Student: The target is phosphoribosylformylglycinamidine synthase subunit PurS from Companilactobacillus: MKLVKVYVTLKDSVLDAQGEAIKSAINTMGYNQLTGVHMGKYFELNFSEDYENLEHDVDAICDELLANPNIETYHYEITEEA

The starting antibody Fv, numbered sequentially along each chain, is: VH: EVQLVESGGGLVQPGGSLRLSCAASGFTDGPYIMSWVRQAPGKGPEWVANIGRYGIMTHYVDSVKGRFTISRDNAKNSLYLQMNSLRAEDTAVYYCARFDYDTSTLDYWGQGTLVTVSS VL: DIQMTQSPSSLSASVGDRVTVTCRASEFILNVLNWYQQKPGKAPKVLIYAADKLQSGVPSRFSGSGSGTDFTLTISSLQPEDFATYYCQQTFSQRPTFGQGTKLEIK

Folding the sequences together gives this model.
């Protein structure tokens, strides 16, 4: 099995309103040295062991479906057995 | 340097078809999301369509859905807009534009090509 | 689709004036709002992205502000070359839309 872990977050330039709300809540709990919260989406893609063109197809799936390229960025890790 | 050059505009009767092309050069870091934007005389720009870097996902303004098709050929660095069932309200200068991933802006535009739909 | 409404539709001002243009989105778009300048016979050119960030090569007299639904472009000291039409654009959605424009005429 080939496992791909995908991480999707807002671009640095995009206001993370939800992250800011969570930061404020954590500060109110007394954790005032927390300076930021950055939220994202996580996906696990499972492919058959004989999948060909994995890197190309994973990038296309991330770029065109899993992330909104207008406001989000992504990176992924391909997990393989040695 | 980045350059975008549109071609294929012209005069066409209502109900007719036209195919626009955009030749891209100077892209040093791979294919970009691309858009067609049109501007009718005396009016502001109107986004028409965009297409993903791999050419898989497309989006259209509602007024052209089912009539216009955006496509790309990354081997030729080219973007296309097939326009069918043209109407008078499609009359505009049509620009191709590049989406800059870092700023989320249309950072380079071509010179535009004029499409006139008239009896 | 997200409707972008600009105000005013046009204005006249003198060289050296401070001018402001507003843009309202029909939905919350965070800060994903761009400003473009267009001169007659040319394609639009980016001035501001992400509501308040200055595009490279744009003079510092241009600035932007706002988030959510209400946005403002400011020219702090109007110059003769600033005669143009200004458009806001949201790129929050994958169906980006423009405002109808604000025409700036210099007296």
């Amino acid at each position: 099995m080939k496992l791909v872990k995908v991480y999707v977050t807002l671009k640095d330039s995009v206001l993370d309103a939800q992250g800011e709300a969570i930061k404020s809540a954590i500060n109110t709990m007394g954790y005032n040295q927390l300076t930021g919260v950055h939220m994202g989406k996580y996906f696990e893609l499972n492919f058959s062991e004989d999948y060909e063109n994995l890197e190309h197809d994973v990038d296309a799936i991330c770029d065109e479906l899993l992330a909104n390229p207008n406001i989000e960025t992504y990176h992924y890790e391909i997990t393989e057995e040695a | 340097e980045v350059q975008l050059v549109e071609s294929g505009g012209g005069l066409v009767q209502p109900g007719g078809s036209l195919r626009l092309s955009c030749a891209a050069s100077g892209f040093t870091d791979g294919p970009y999301i691309m858009s067609w934007v049109r501007q009718a005389p005396g009016k502001g720009p109107e986004w028409v369509a965009n297409i993903g870097r791999y050419g898989i996902m497309t989006h259209y303004v509602d007024s052209v859905k089912g009539r216009f098709t955006i496509s790309r050929d990354n081997a030729k660095n080219s973007l296309y807009l097939q326009m069918n069932s043209l109407r008078a309200e499609d009359t505009a200068v049509y620009y191709c534009a590049r989406f800059d991933y870092d700023t989320s802006t249309l950072d380079y535009w071509g010179q535009g090509t004029l499409v006139t739909v008239s009896s | 689709d997200i409707q972008m409404t600009q105000s005013p539709s046009s204005l006249s001002a003198s060289v050296g004036d401070r001018v402001t243009v507003t843009c309202r989105a029909s939905e919350f778009i965070l800060n994903v709002l761009n400003w473009y300048q267009q001169k007659p016979g040319k394609a639009p050119k980016v001035l501001i992205y992400a509501a308040d960030k200055l595009q490279s090569g744009v003079p510092s007299r241009f600035s932007g502000s706002g988030s959510g639904t209400d946005f403002t472009l400011t020219i702090s000291s109007l110059q003769p070359e600033d005669f143009a039409t200004y458009y806001c654009q949201q790129t929050f959605s994958q169906r980006p839309t423009f405002g109808q424009g604000t025409k700036l005429e210099i007296k």

Tutor: All structures here, and all verdicts on binding, are computed rather than measured.

Student: What does heavy-chain D102A + light-chain L30V do?

Tutor: Asp102 only grazes target Ser13, and Leu30 brushes target Val14, Leu15 and Ala17. Predicted affinity is about the same, so the starting sequence remains the working design. Ala102 still grazes Ser13, while Val30 rests against Leu15. Neither original side chain seems to contribute much.

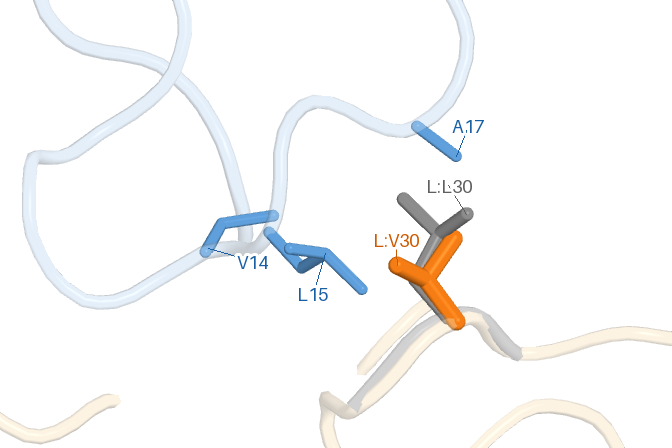
Light-chain L30V beside target Val14, Leu15 and Ala17, with the old side chain gray, the new one orange and the target blue. In every panel, a dashed line is a polar contact in that particular model; the text follows the consensus of the predictions, so the two can differ.

Student: And heavy-chain M57K + light-chain F92V?

Tutor: Met57 lies against target Glu64 and Phe92 against target Ile71; their backbones hydrogen-bond to target Glu64 and Asn68, respectively. The pair comes out ahead in the prediction and becomes the working design. The same contacts persist, so they don't explain the gain. Lysine may suit the acidic surroundings, but either mutation could be responsible.

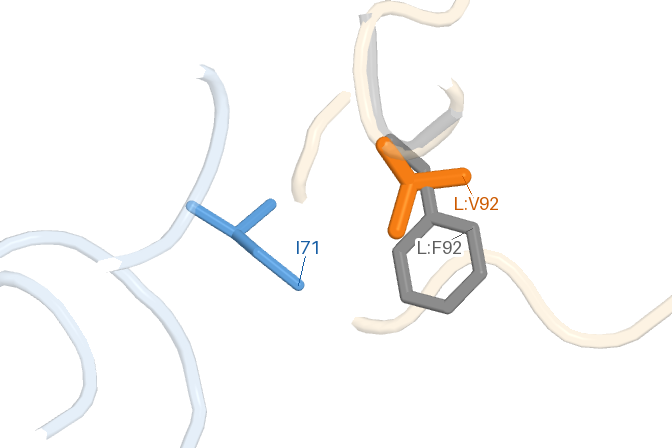
Light-chain F92V beside target Ile71.

Student: What about light-chain N31E + S93N?

Tutor: Asn31 hydrogen-bonds to the target backbone at Ser13 and Leu15 and nestles against Val14 and Leu15. Ser93 bonds through its backbone to target Asn70. Predicted affinity is far lower, and both mutations are dropped. Asn93 keeps its bond, but Glu31 retains only the bond to Leu15, and contacts with target Ile71 and Thr73 are lost elsewhere. Glutamate is longer and lacks asparagine's hydrogen-bond donor, which probably matters here.

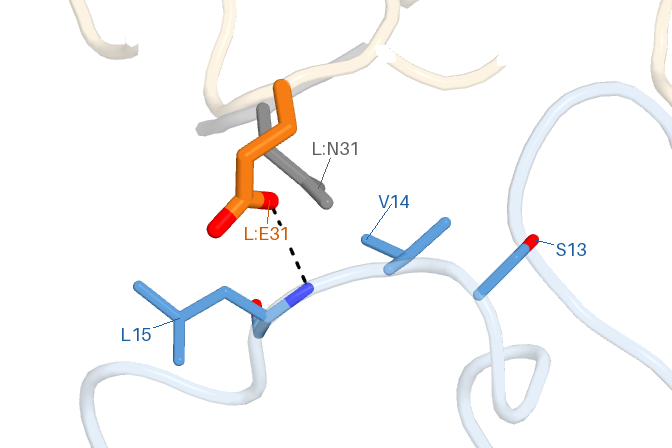
Light-chain N31E with target Ser13, Val14 and Leu15.

Student: How does heavy-chain Y101R + light-chain A50T fare?

Tutor: Tyr101 touches target Lys11, Pro69 and Thr73, with hydrogen bonds to Lys11, Glu72 and Thr73. Ala50 hardly reaches target Ser13. Predicted affinity is higher, so both mutations join the working design. Arg101 gives up Thr73 and the packing against Lys11 but forms a salt bridge with target Asp63, while Thr50 settles against Ser13. Either new contact might outweigh the losses, which include heavy-chain Phe99's contact with Pro69.

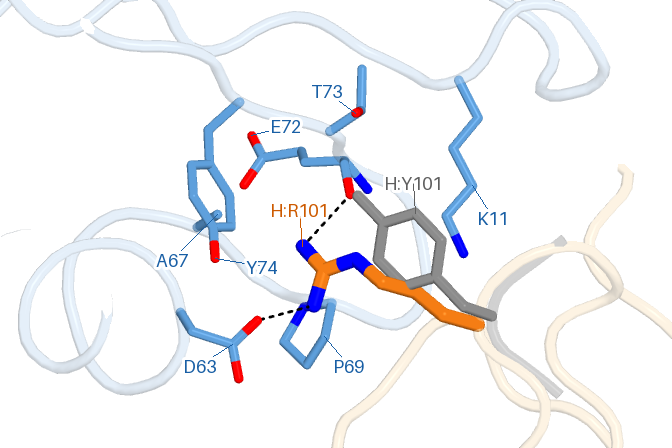
Heavy-chain Y101R among target Lys11, Asp63, Pro69, Glu72 and Thr73.

Student: What happens with heavy-chain I56V + light-chain S93K?

Tutor: Ile56 presses against target Glu64 and bonds to it through the backbone, while Ser93 has its backbone bond to target Asn70. This design comes out behind in the prediction and is set aside. Both bonds survive, but the shorter valine loses the packing. That may be the cost, though the added lysine could also contribute.

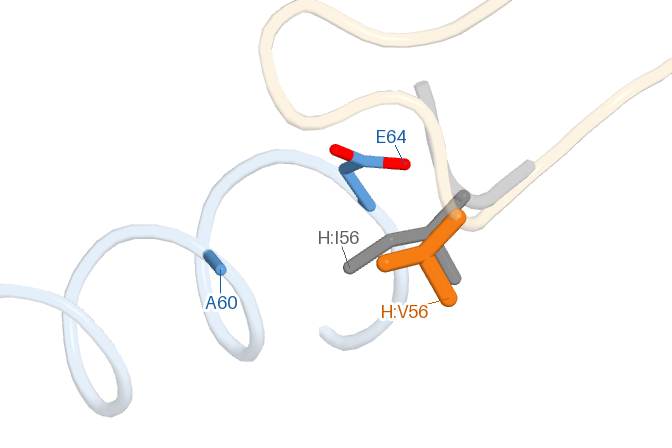
Heavy-chain I56V near target Ala60 and Glu64.

Student: And heavy-chain F99Q + light-chain L30G?

Tutor: Phe99 rests against target Asn70, and Leu30 still only skims the target. The prediction puts this pair ahead, making it the working design. Gln99 hydrogen-bonds to Asn70, plausibly a better match for an amide than a phenyl ring, while Gly30 just brushes target Leu15. Nearby, heavy-chain Asp102 gains a backbone bond to target Lys11, and heavy-chain Ser104 leans on Asn70. Heavy-chain Arg101 loses its salt bridge and its contacts with target Pro69 and Glu72, so those appear dispensable. The two mutations' shares can't be separated.

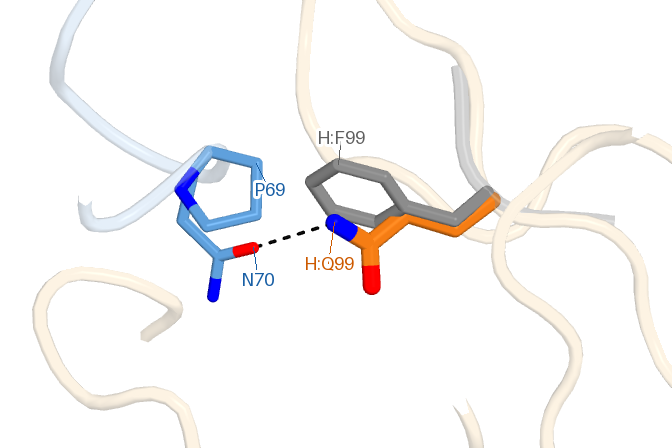
Heavy-chain F99Q beside target Pro69 and Asn70.

Student: What does heavy-chain G52V + light-chain K53S do?

Tutor: Gly52 scarcely meets target Glu64, and Lys53 lies against target Ser13. Predicted affinity is far lower, so the working design stands. Ser53 has no lasting target contact. Val52 presses on Glu64, while heavy-chain Lys57 loses its backbone bond there and heavy-chain Tyr54 loses packing against target His56 and Asp59. The branched valine may crowd this loop.

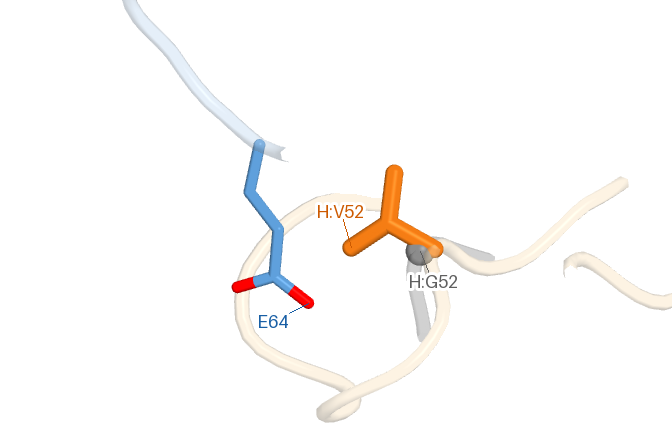
Heavy-chain G52V next to target Glu64.

Student: How about light-chain V32I + T50R?

Tutor: Val32 sits against target Val14 and Ile71, and Thr50 against target Ser13. The prediction is essentially level, and neither mutation is kept. Ile32 has the same partners. Arg50 adds contact with Val14 and a bond to the backbone of target Asp12, but approaches the positive target Lys11. Repulsion may cancel the gains.

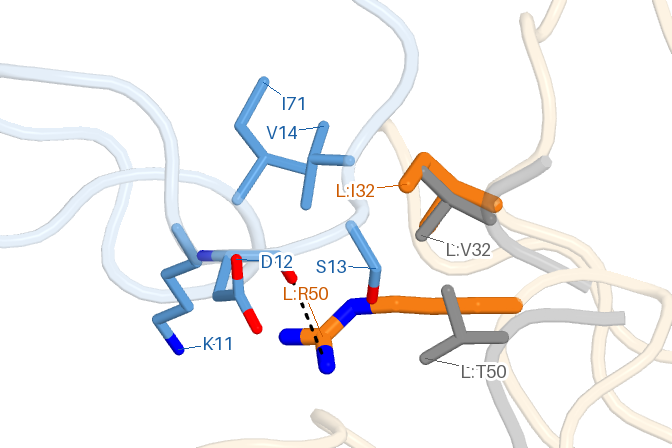
Light-chain V32I + T50R with target Lys11, Asp12, Ser13, Val14 and Ile71.

Student: And light-chain F28I + N31F?

Tutor: In the working design, Phe28 touches target Ala17, and Asn31 holds the target backbone at Ser13 and Leu15. Predicted affinity is lower, and the pair is discarded. Ile28 makes no steady contact, and Phe31 merely rests on Leu15. A phenyl ring can't replace the amide's hydrogen bonds, which likely accounts for part of the loss.

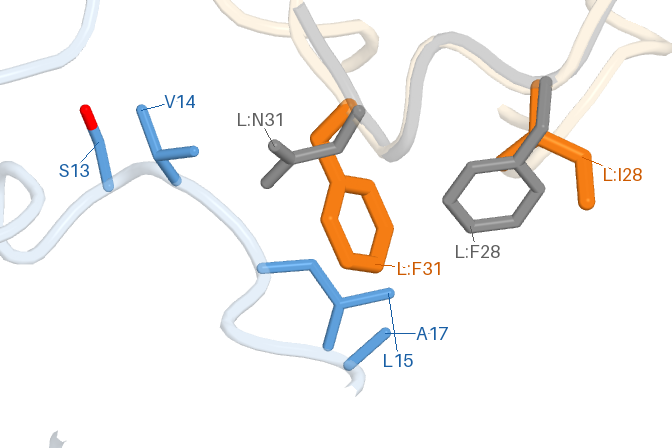
Light-chain F28I + N31F along target Ser13, Val14, Leu15 and Ala17.

Student: What of heavy-chain G55I + light-chain N31D?

Tutor: Gly55 bonds through its backbone to target Glu64, and Asn31 has its two bonds to the target backbone. This design falls far behind in the prediction and is dropped. Asp31 keeps target Leu15 but loses Ser13 and Val14, suggesting that asparagine's size without its donor is insufficient. Ile55 keeps its bond, yet heavy-chain Arg53 and Tyr54 lose their polar links to target Asp59, so both mutations are suspect.

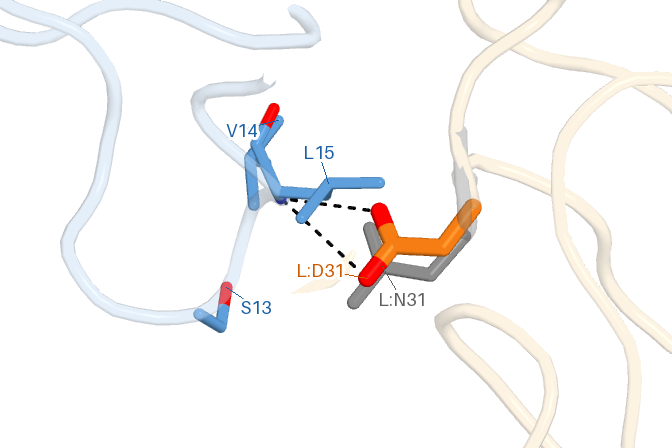
Light-chain N31D beside target Ser13, Val14 and Leu15.

Student: What happens with heavy-chain K57F + R101Y?

Tutor: Lys57 lies along target Glu64 and bonds to it through the backbone; Arg101 now has only a backbone bond to target Lys11. Predicted affinity is lower, so both stay. Phe57 adds contact with target Leu65, and Tyr101 regains packing against Lys11 and its bond to target Thr73, but heavy-chain Asp102 loses its bond to Lys11. Removing two positive charges near an acidic helix may cost more than the rings supply.

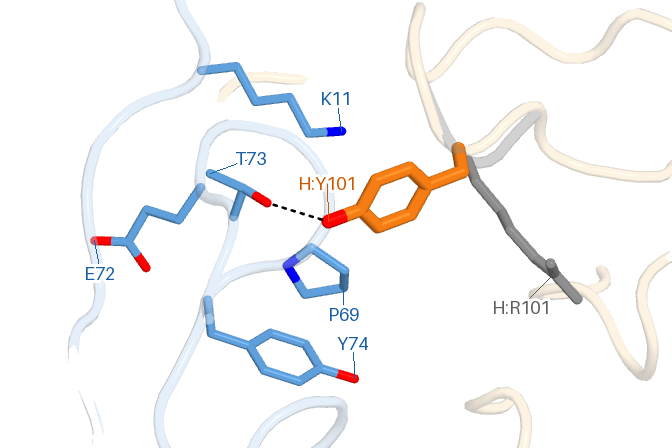
Heavy-chain R101Y among target Lys11, Pro69, Glu72, Thr73 and Tyr74.

Student: And heavy-chain Y54M + D102S?

Tutor: Tyr54 spans target His56, Asp59, Ala60 and Glu64 and hydrogen-bonds to Asp59. Asp102 has its backbone bond to target Lys11. The pair comes out behind in the prediction and isn't kept. Ser102 preserves that bond, whereas Met54 retains only Ala60 and a backbone bond to Glu64. The missing ring and hydroxyl are the likelier cause.

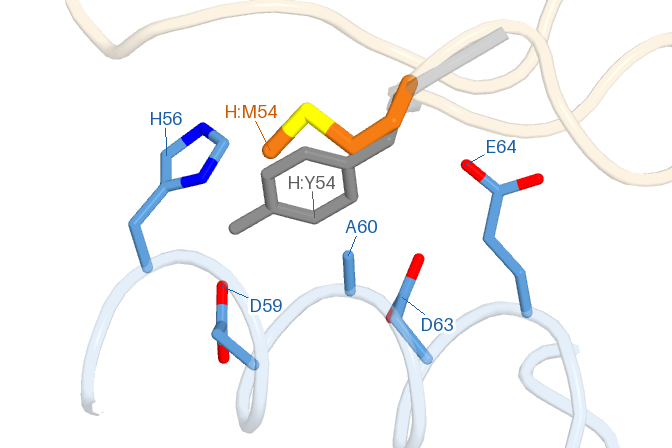
Heavy-chain Y54M against target His56, Asp59, Ala60, Asp63 and Glu64.

Student: How does heavy-chain I56G + S104E fare?

Tutor: Ile56 leans on target Glu64, and Ser104 on target Asn70. Predicted affinity is lower, leaving the working design unchanged. Glu104 gains a salt bridge with target Lys11, but Gly56 loses the packing, and heavy-chain Lys57 and Asp102 lose their backbone bonds. The bridge apparently can't repay those losses.

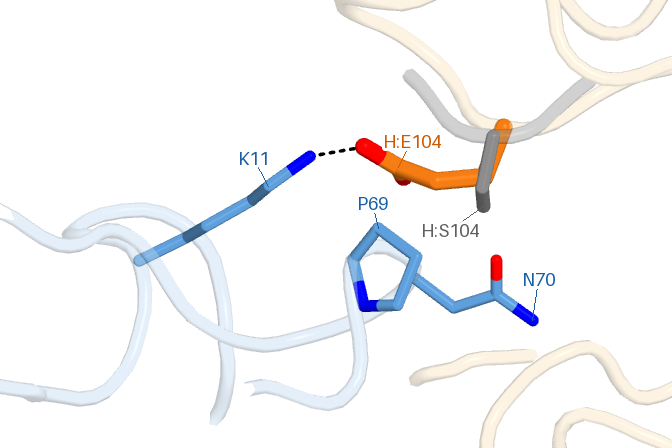
Heavy-chain S104E near target Lys11, Pro69 and Asn70.

Student: What about light-chain S93Y + Q94F?

Tutor: Ser93 bonds through its backbone to target Asn70, and Gln94 touches target Asn68. The prediction places this design behind, so it is dropped. Both contacts remain, but light-chain Val92 comes away from target Ile71. Two bulky rings may shift the loop without finding new partners themselves.

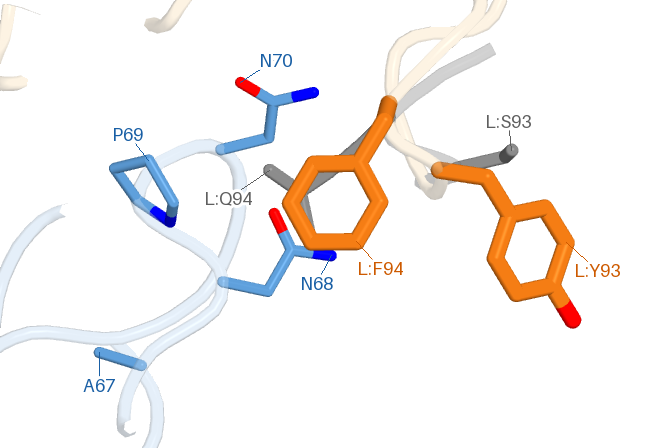
Light-chain S93Y + Q94F beside target Ala67, Asn68, Pro69 and Asn70.

Student: And heavy-chain I33L + S104L?

Tutor: Ile33 sits on target Pro69, and Ser104 against target Asn70. Predicted affinity is far lower, and neither mutation is adopted. Both contacts persist and Leu104 also reaches target Lys11, but heavy-chain Asp102 loses its bond there and light-chain Thr50 leaves target Ser13. Bulk at 104 may displace its neighbors, though the contacts hardly explain so large a drop.

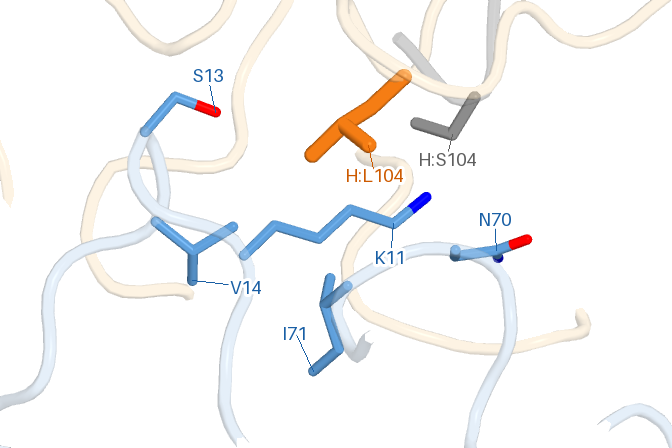
Heavy-chain S104L among target Lys11, Ser13, Val14, Asn70 and Ile71.

Student: What does heavy-chain G52T + S104K do?

Tutor: Gly52 grazes target Glu64, while Ser104 touches target Asn70. The design comes out far behind in the prediction and is discarded. Its placement on the target is too uncertain to describe contacts. Crowding at either site, or repulsion between Lys104 and target Lys11, is only a guess.

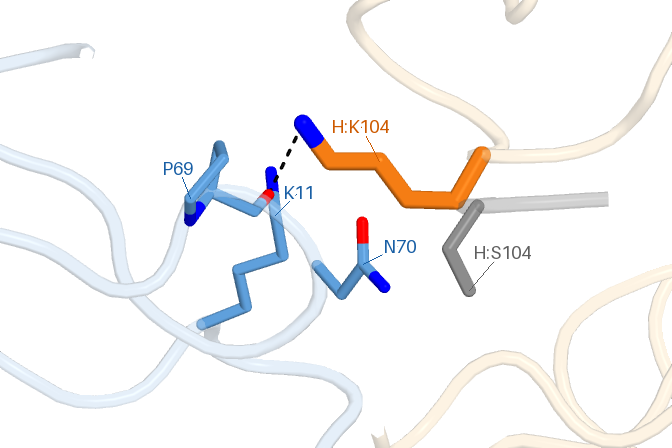
Heavy-chain S104K with target Lys11, Pro69 and Asn70.

Student: How about heavy-chain G52S + light-chain T91S?

Tutor: Gly52 again has just its faint contact with target Glu64, and Thr91 makes a backbone bond to target Asn70. Predicted affinity is lower, so the working design holds. Ser91 keeps its bond. Ser52 hydrogen-bonds to Glu64, but the backbones of heavy-chain Ile56 and Lys57 let go of it, although Lys57 finds another bond there. Even a small side chain at 52 may disturb this arrangement.

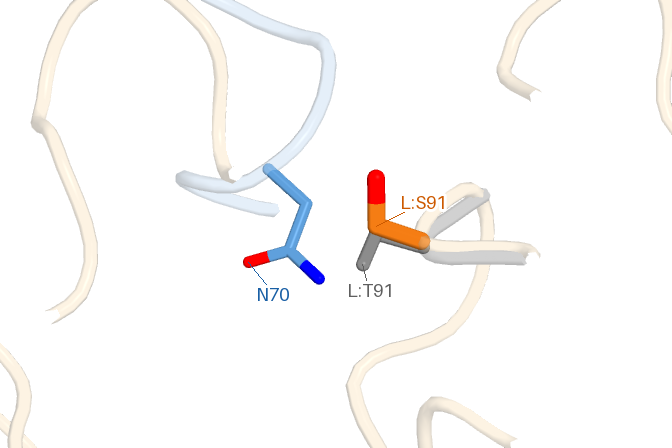
Light-chain T91S next to target Asn70.

Student: And heavy-chain I33D + light-chain N31L?

Tutor: Ile33 covers target Pro69, and Asn31 bonds to the target backbone at Ser13 and Leu15. Predicted affinity is far lower, and the pair is rejected. Asp33 loses Pro69 and puts negative charge near target Asp63. Leu31 touches Leu15 without either hydrogen bond, and light-chain Phe28 leaves target Ala17. Repulsion and lost bonds probably both contribute.

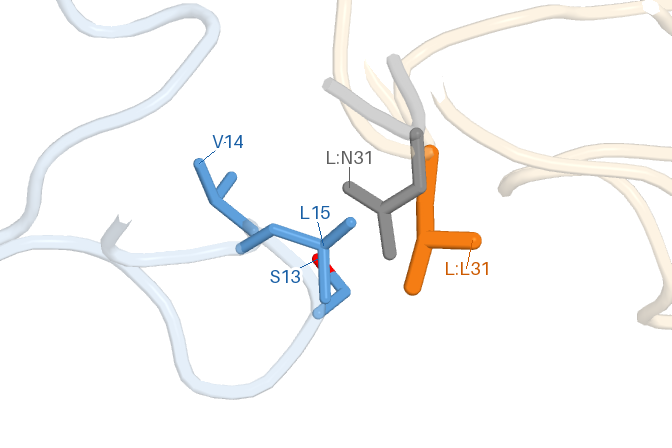
Light-chain N31L beside target Ser13, Val14 and Leu15.

Student: Which design is best overall?

Tutor: The working design, carrying heavy-chain M57K + F99Q + Y101R and light-chain L30G + A50T + F92V. Its predicted affinity is far higher than the start's, and its interface is modelled with confidence. Its sequence is: VH: EVQLVESGGGLVQPGGSLRLSCAASGFTDGPYIMSWVRQAPGKGPEWVANIGRYGIKTHYVDSVKGRFTISRDNAKNSLYLQMNSLRAEDTAVYYCARQDRDTSTLDYWGQGTLVTVSS VL: DIQMTQSPSSLSASVGDRVTVTCRASEFIGNVLNWYQQKPGKAPKVLIYTADKLQSGVPSRFSGSGSGTDFTLTISSLQPEDFATYYCQQTVSQRPTFGQGTKLEIK

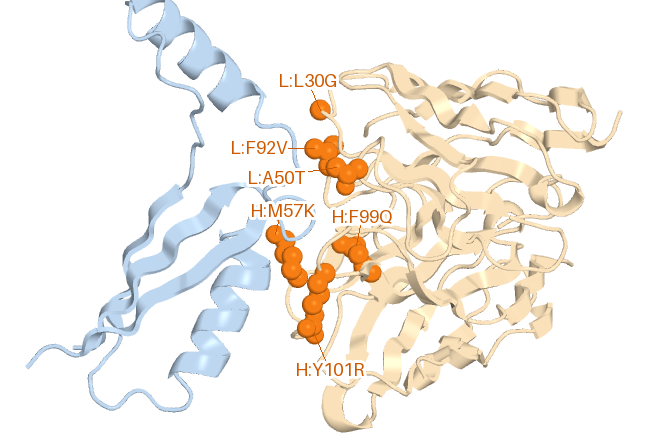
The final complex, with the target pale blue, the binder pale orange and side chains that differ from the start as orange spheres.

Student: So what does this target want from a binder?

Tutor: Because the mutations come in pairs, single-position lessons are inferences. Against the target's acidic helix, the predictions favor heavy-chain Arg53 pairing with Asp59 and Asp63, Tyr54 supplying a ring and hydroxyl, and Ile56 resting on Glu64. The heavy-chain backbone from 54 to 57 holds Glu64, apparently best with glycine at 52. Positive side chains at heavy-chain 57 and 101 also seem welcome.

Around target Pro69 and Asn70, they favor heavy-chain isoleucine at 33, a polar glutamine at 99 and a small serine at 104, supported by backbone bonds from light-chain 91 to 93. Along target Ser13 to Leu15, they favor the short amide of light-chain Asn31, since every design replacing it falls behind. Light-chain 30 can be small, while 32 and 50 tolerate some variation.

The predictions argue against negative charge near target Asp63, larger residues at heavy-chain 52 or 104, paired rings at light-chain 93 and 94, and new side-chain contacts bought at the expense of existing backbone hydrogen bonds.